Editing a minibinder against Vibrio ribonuclease H

The binder covers a largely helical surface of Vibrio ribonuclease H, where aromatic side chains lie among charged ones and neighbouring loops expose their backbone. Nothing here has been made or tested, so all structures and binding effects are computed predictions.

Target: MTQARCSIYIGVSVYKDQGAIGIAVYDDTQTLSGSHRLLIDRPTDSAELELIACIEGLRYAIDGDVIYSSSDFCVRGYNEWLDDWKRRGWRKSDKKPVAYRQLWQLVDEERSKKFVDVRKLRSSPELDLAYRLAKEELEEEAH

Starting binder, 83 residues: SELEELEEELEKLKKEFRKQLEAGEIPERAGKESESVSDELKERMREVISKIYKIEYGSKDLPSDEEPKKIPKKDKKSKKKNR

A model of the two together, with the target as the first chain:
């Protein structure tokens, strides 16, 4: 019955040659209702990881959910730049592809199917949990 | 102002969105979409949000040739030790 909006917090961690993402899900009473973490077992950077985490949040999300991210790149791309990139064929003014083009196309795939809000959040206990989940995934699964 | 008008429109759209959500079955998570919420409403909400963001970053050019620089490593995790 109460499948109302969830708040989804995404976080990342990078250590040496590995990265991980963490996702903390809170229901409409702000009670933790789910958590997810995933190892990205390949060389990466924090911008890529933030975008991967956003994609995983979007895949989990349903209409009316909110995703919180500390990444200006993710938040501005999702809300401000994505439509312009689509109109320009995913190219910058110098004709080169937009950075992380394939990942942004995955974001657009999810964004086109549902309405999910993606908001900037600098800090909160919930965001801290998402970042801690990512760090713990690295520590537990590091190879 | 234009921003105030857009914000009022967004609030009206959010109310209609919530109404349409409540009229349908809640979809299962993992990529499902609500069938009771019209695609037209979703698209209009995205358009209004995009316009609001462009006004709030009004000194900002269109999607630039340079993406925002990324903070190397997990600076925000490291900084959270200060909390």
């Amino acid at each position: 019955m109460t499948q109302a909006r969830c708040s989804i917090y995404i976080g990342v961690s990078v250590y040496k040659d590995q990265g991980a993402i963490g996702i903390a899900v809170y229901d409409d009473t702000q009670t933790l209702s789910g958590s997810h973490r995933l190892l990205i077992d390949r060389p990466t950077d924090s911008a890529e990881l933030e975008l991967i985490a956003c994609i995983e949040g979007l895949r989990y999300a349903i209409d009316g959910d909110v995703i919180y991210s500390s990444s200006d790149f993710c938040v501005r791309g999702y809300n401000e730049w994505l439509d312009d990139w689509k109109r320009r064929g995913w190219r910058k003014s110098d004709k080169k592809p937009v950075a992380y083009r394939q990942l942004w196309q995955l974001v657009d795939e999810e964004r086109s199917k549902k309405f999910v809000d993606v908001r900037k959040l600098r800090s909160s206990p919930e965001l801290d949990l998402a970042y801690r989940l990512a760090k713990e995934e690295l520590e537990e699964e590091a190879h | 102002s234009e921003l105030e008008e857009l914000e009022e429109e967004l609030e009206k759209l959010k109310k209609e969105f919530r109404k349409q959500l409540e009229a349908g079955e809640i979809p299962e998570r993992a990529g499902k979409e609500s069938e009771s919420v019209s695609d037209e409403l979703k698209e209009r909400m995205r358009e209004v949000i995009s316009k609001i963001y462009k006004i709030e970053y009004g000194s900002k050019d269109l999607p630039s040739d340079e993406e925002p620089k990324k903070i190397p490593k997990k600076d925000k995790k490291s900084k959270k030790k200060n909390r």

Edits always refer to the binder. Each variant is compared with the parent, the best design so far.

Q: How does predicted binding shift, if at all, with P72L?

A: It shifts sharply upward, and this variant becomes the parent. Pro72, in the binder's third helix, has no steady target contact, whereas leucine rests against the target's Phe73 and Tyr100. Covering these rings plausibly helps, though the pose also moves, and the binder's Ser50 gains a hydrogen bond to the backbone of target Glu80.

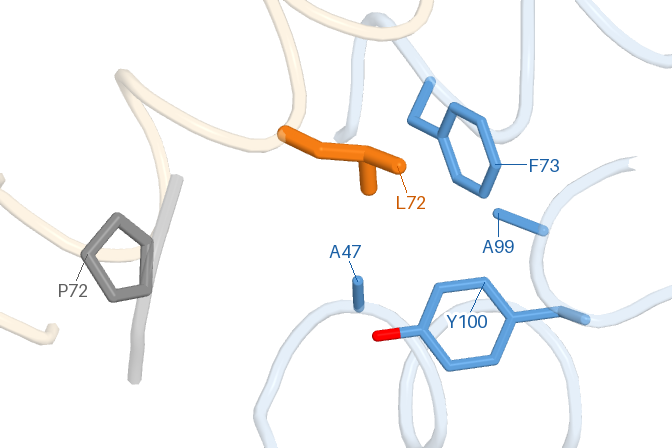
P72L near target Phe73 and Tyr100, with the old side chain gray, the new one orange and target residues blue. Here and below, any dashes link polar atoms that lie close in one sampled model; the text follows the consensus of the predictions, so the two can differ.

Q: Would S50N strengthen the modelled grip?

A: No, it weakens it greatly. The second-helix serine bonds to the backbone of target Glu80; with asparagine, the binder cannot be placed reliably. The larger amide may not fit where the hydroxyl does.

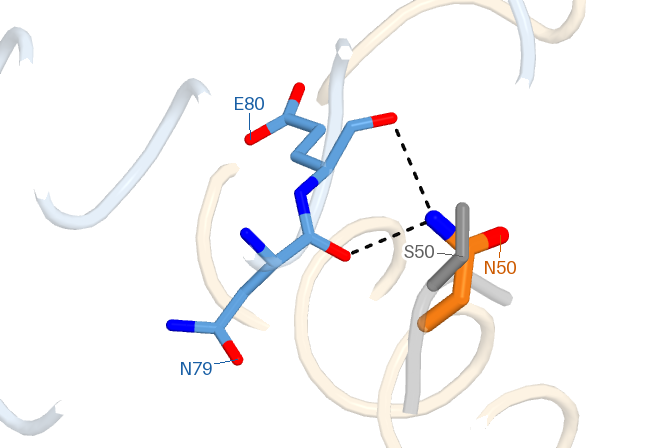
S50N beside target Asn79 and Glu80.

Q: State whether L62D/N82K is favourable or unfavourable for predicted binding.

A: Unfavourable. Neither original residue touches the target steadily, nor does the new third-helix lysine. Asp62, in a binder loop, gains a salt bridge to target Arg88, but the binder's Ser50 loses its backbone bond. Neither edit can be blamed alone.

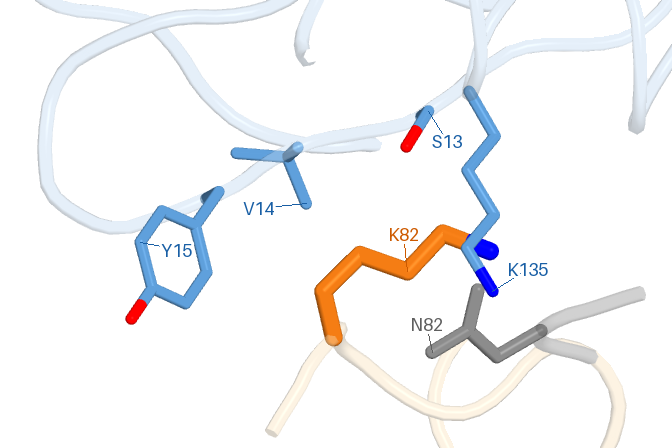
N82K near target Val14, Tyr15 and Lys135.

Q: I need predicted binding at least as good as the parent's. Does I26P/L62D clear that bar?

A: No, it falls far short. Binder loop position 26 trades target Gln3 for Thr2, and Asp62 finds no steady partner. The binder's Ser50 bond disappears, as does its Glu67 salt bridge to target Arg76, suggesting a disturbance beyond the edited sites.

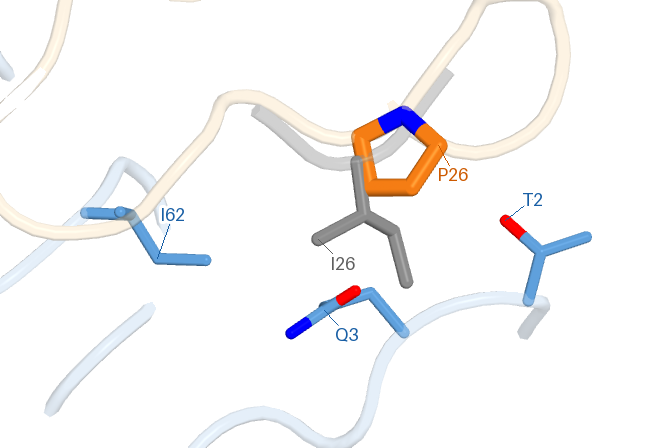
I26P near target Thr2, Gln3 and Ile62.

Q: Predict the consequence of R46I/S59E for target engagement.

A: Probably much weaker engagement. The binder's second-helix Arg46 hydrogen-bonds to the backbone of target Arg111 and Lys114 and lies against Phe115, while binder loop residue Ser59 bonds to target Glu80. The variant has no dependable placement. Isoleucine cannot form side-chain hydrogen bonds, and glutamate could repel Glu80, so either edit may be responsible.

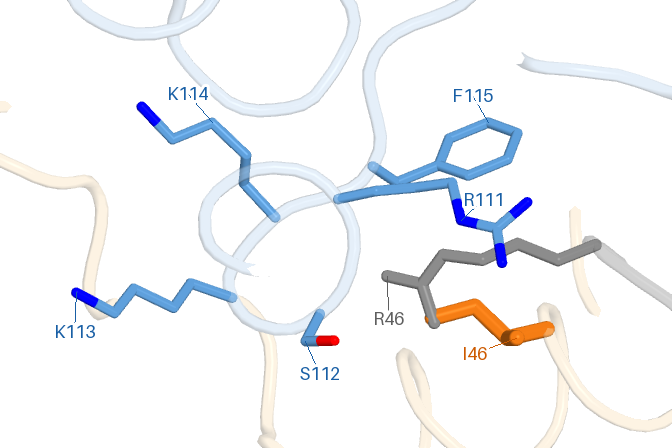
R46I beside target Arg111, Lys114 and Phe115.

Q: Tell me if P68I/N82M compromises predicted binding.

A: It doesn't; it strengthens it greatly, and both third-helix edits are carried forward. Isoleucine keeps proline's contact with target Phe73 but drops Trp81, which the binder's Leu62 now meets. Methionine reaches target Leu127 and Tyr131, where asparagine has no steady contact. This added nonpolar cover may help, though credit belongs to the pair.

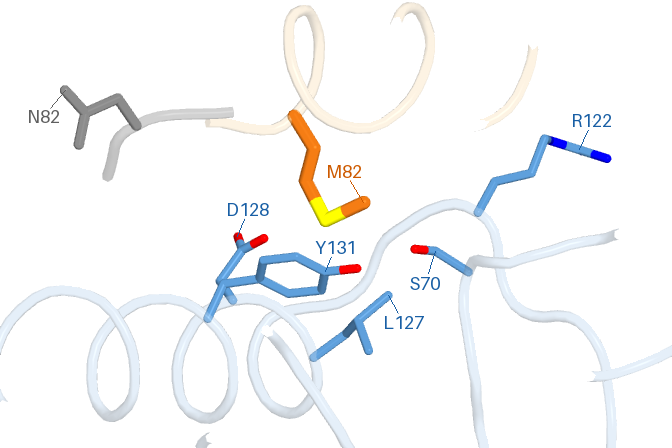
N82M near target Leu127 and Tyr131.

Q: Which way, if any, does L62D move predicted binding?

A: Steeply downward. The binder's Leu62 now nestles among target Trp81, Asp84, Trp85 and Arg88, and aspartate leaves the complex uncertain. A negative charge probably suits the tryptophans and Asp84 poorly, though lost leucine contacts cannot explain the earlier L62D variants, whose parent has no steady contact here.

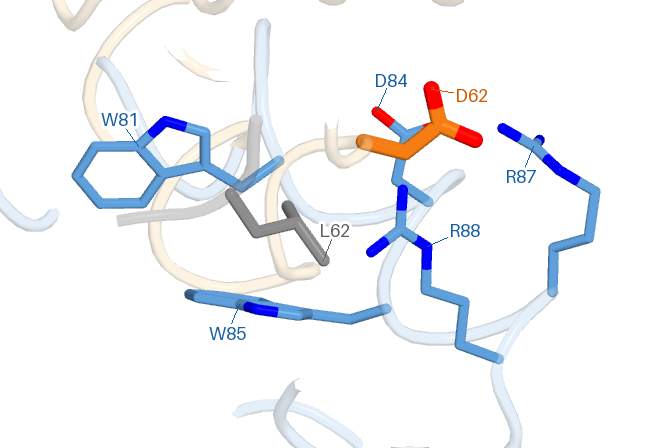
L62D near target Trp81, Asp84, Trp85 and Arg88.

Q: Would R29Q/A30S be expected to tighten the binder's hold?

A: Yes, it strengthens binding, and both loop edits join the parent. Arg29 touches target Cys6, Tyr60 and Ile62 and pairs with Asp65, while Ala30 only grazes the target. Neither replacement keeps a steady contact, although the binder's Glu25 now meets target Thr2. The contacts do not explain the gain.

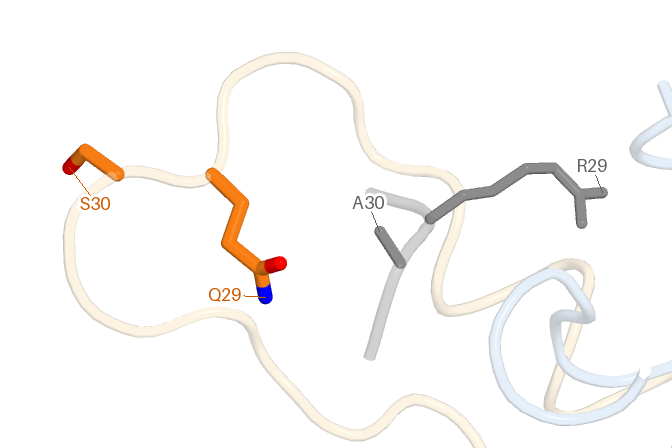
R29Q/A30S, with no target residue close enough to draw.

Q: Is E25L/K81S favourable or unfavourable in the prediction?

A: Neither; it looks neutral, and the parent stays. Position 25, in the binder's first helix, touches target Thr2 as glutamate or leucine. Third-helix position 81 has no steady contact either way.

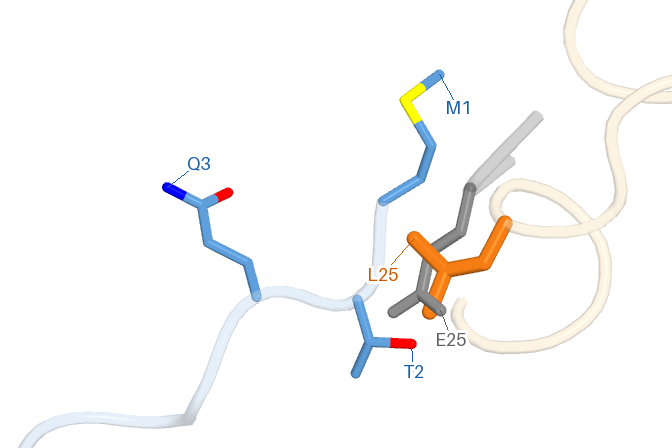
E25L beside target Met1, Thr2 and Gln3.

Q: Does R46E at least match the parent's predicted binding?

A: No, it falls well short, with no trustworthy bound arrangement. Glutamate might seem a better neighbour for target Arg111, but it cannot donate arginine's hydrogen bonds to the target backbone. Those probably matter more than the nearby like charge.

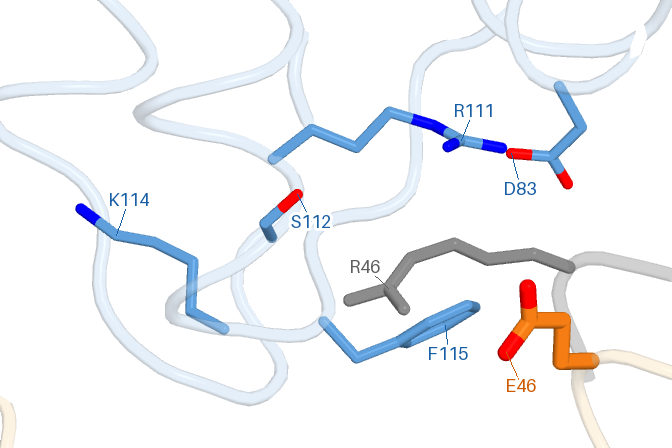
R46E near target Asp83, Arg111, Lys114 and Phe115.

Q: Predict what R46K/D75M does to engagement.

A: Probably much weaker engagement. The binder's third-helix Asp75 hydrogen-bonds to target Ser71 and the backbone of Asp72 and Phe73; the variant cannot be positioned with confidence. Methionine lacks the carboxylate for those bonds, and lysine keeps arginine's charge without its forked tip. Either loss could matter.

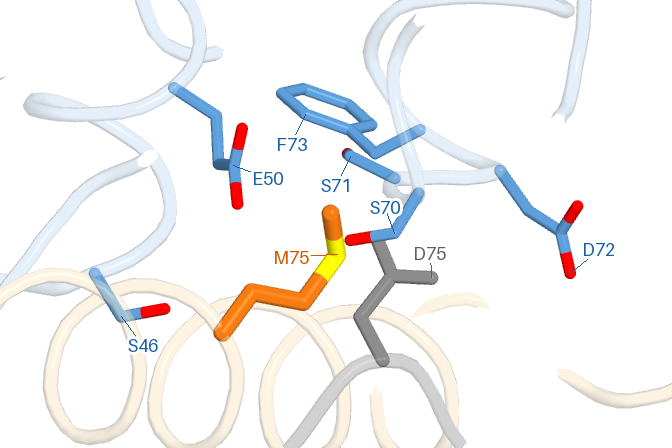
D75M near target Ser71, Asp72 and Phe73.

Q: Does E25D compromise modelled binding?

A: No, binding is intact, and the parent is retained. The shorter acid still touches target Thr2. Together with the leucine variant, this suggests a tolerant position.

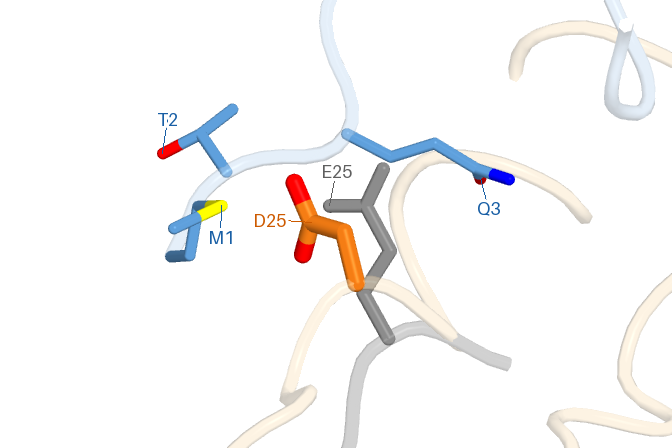
E25D beside target Met1, Thr2 and Gln3.

Q: Can you tell me how P63F shifts predicted binding, if at all?

A: It shifts far downward. The binder's loop proline lies against target Trp81, and phenylalanine leaves the docking unresolved. The larger ring may crowd the site, or the loop may need proline's rigidity.

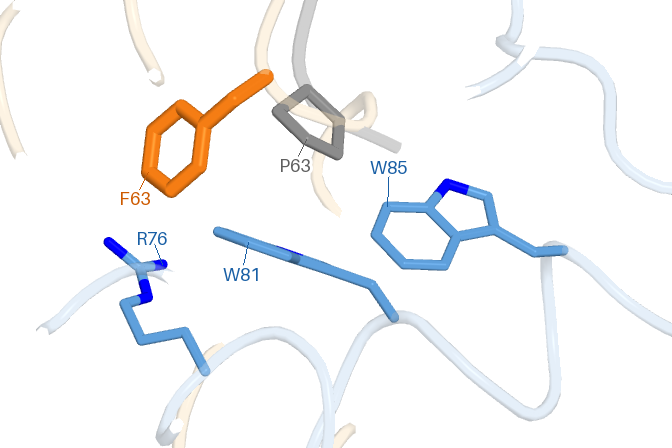
P63F near target Arg76, Trp81 and Trp85.

Q: Would Y53R strengthen the computed grip?

A: No, it loosens it considerably. The second-helix tyrosine covers target Val75, Asn79 and Glu80 and hydrogen-bonds to Asn79. Arginine merely touches Asn79, and the binder's Ser50 bond also goes. A flexible, charged chain seems a poor substitute for the broad ring.

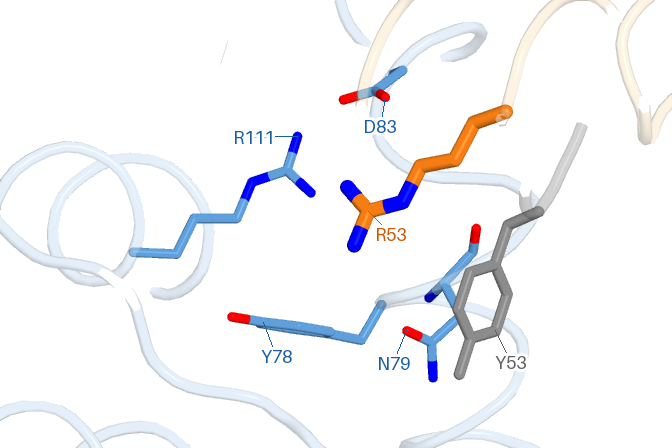
Y53R near target Tyr78, Asn79 and Asp83.

Q: State whether I68E/K79Q is predicted to be favourable or unfavourable.

A: Neither; it looks neutral and is not adopted. In the binder's third helix, Glu68 still touches target Phe73 and adds a salt bridge to Lys92. Gln79 keeps lysine's hydrogen bond to target Ser46, swaps its Glu50 salt bridge for a hydrogen bond, and loses Val12 and Tyr131. Gains and losses may cancel.

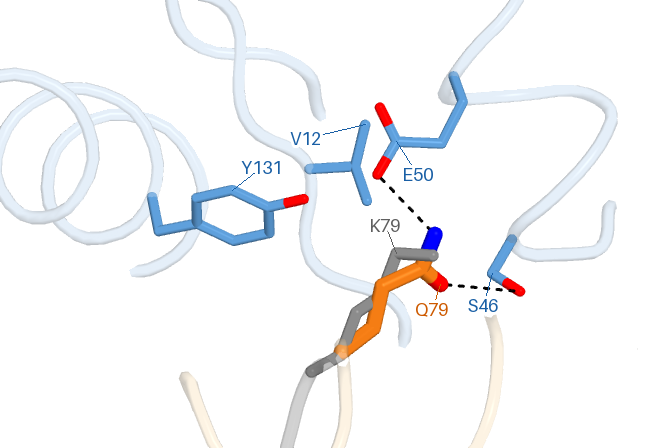
K79Q near target Val12, Ser46, Glu50 and Tyr131.

Q: The bar is the parent's predicted binding. Does I68P/M82N clear it?

A: No, it misses by a wide margin. Restoring both starting residues removes the side chains that meet target Phe73, Leu127 and Tyr131, and no reliable complex emerges. This supports the pair's value without separating its members.

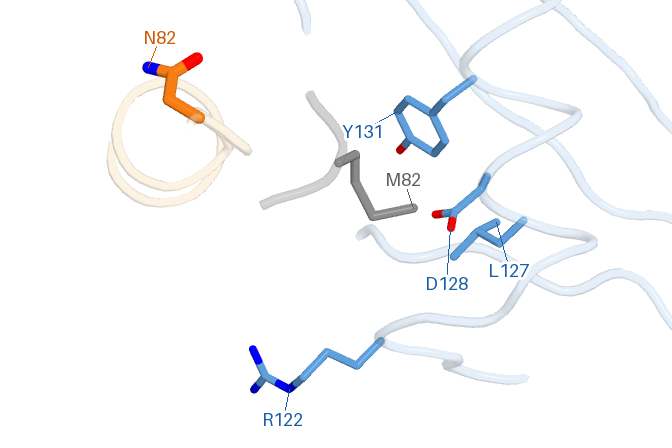
M82N near target Leu127 and Tyr131.

Q: Predict the effect of R46A/D75N on target engagement.

A: Probably far weaker engagement, with the binder's placement in doubt. Alanine cannot reach the target backbone as arginine does, and asparagine may accept hydrogen bonds around target Ser71 less well than aspartate. Position 46 alone could account for the result.

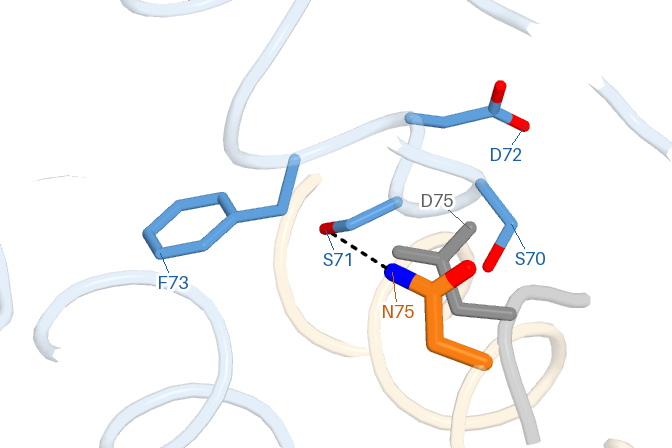
D75N beside target Ser71, Asp72 and Phe73.

Q: Tell me if S59K/I71L compromises expected binding.

A: Yes, binding is compromised, so the parent stays. The binder's Ser59 hydrogen-bonds to target Arg76 and Glu80, while lysine holds neither. In the third helix, leucine keeps isoleucine's contacts with target Phe73 and Trp81 but loses Asp72. The lost bonds are a plausible cause, though the edits are not separated.

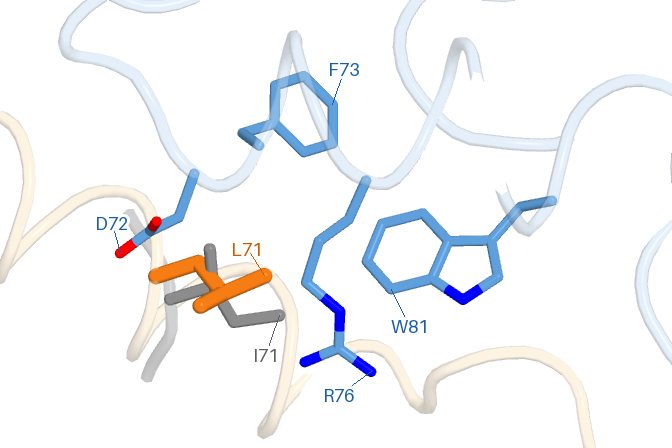
I71L near target Asp72, Phe73 and Trp81.

The best design carries R29Q/A30S/P68I/P72L/N82M, is predicted to bind far better than the start, and has a confidently modelled interface.

Final binder: SELEELEEELEKLKKEFRKQLEAGEIPEQSGKESESVSDELKERMREVISKIYKIEYGSKDLPSDEEIKKILKKDKKSKKKMR

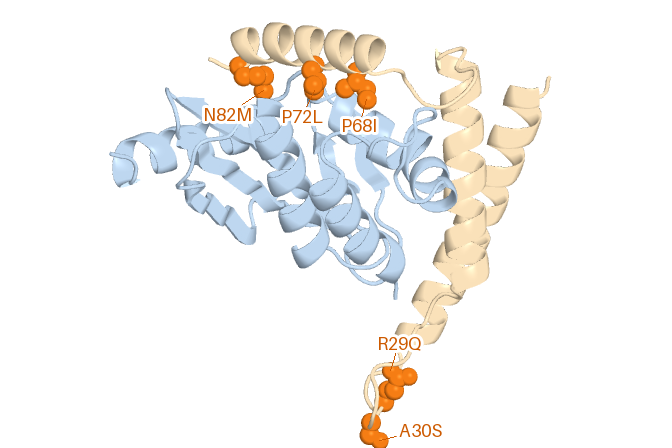
The final complex, with the target pale blue, the binder pale orange and side chains that differ from the start as orange spheres.

For this target, the predictions favor nonpolar cover on exposed aromatic patches: binder Leu72 at target Phe73, Leu62 and Pro63 at Trp81, and Tyr53 across Val75 and Asn79. They also favor binder Ile68 and Met82 as a pair, the methionine meeting target Leu127 and Tyr131.

Among polar binder residues, they favor arginine at 46 and a small serine at 50, both bonding to target backbone. Ser59 and Asp75 look worth keeping, though neither is edited alone. Binder position 25 is permissive, and the loop contacts at 29 and 30 appear dispensable. The predictions argue against an acid at binder 46 or 62, asparagine at 50, arginine at 53 and a bulky ring at 63.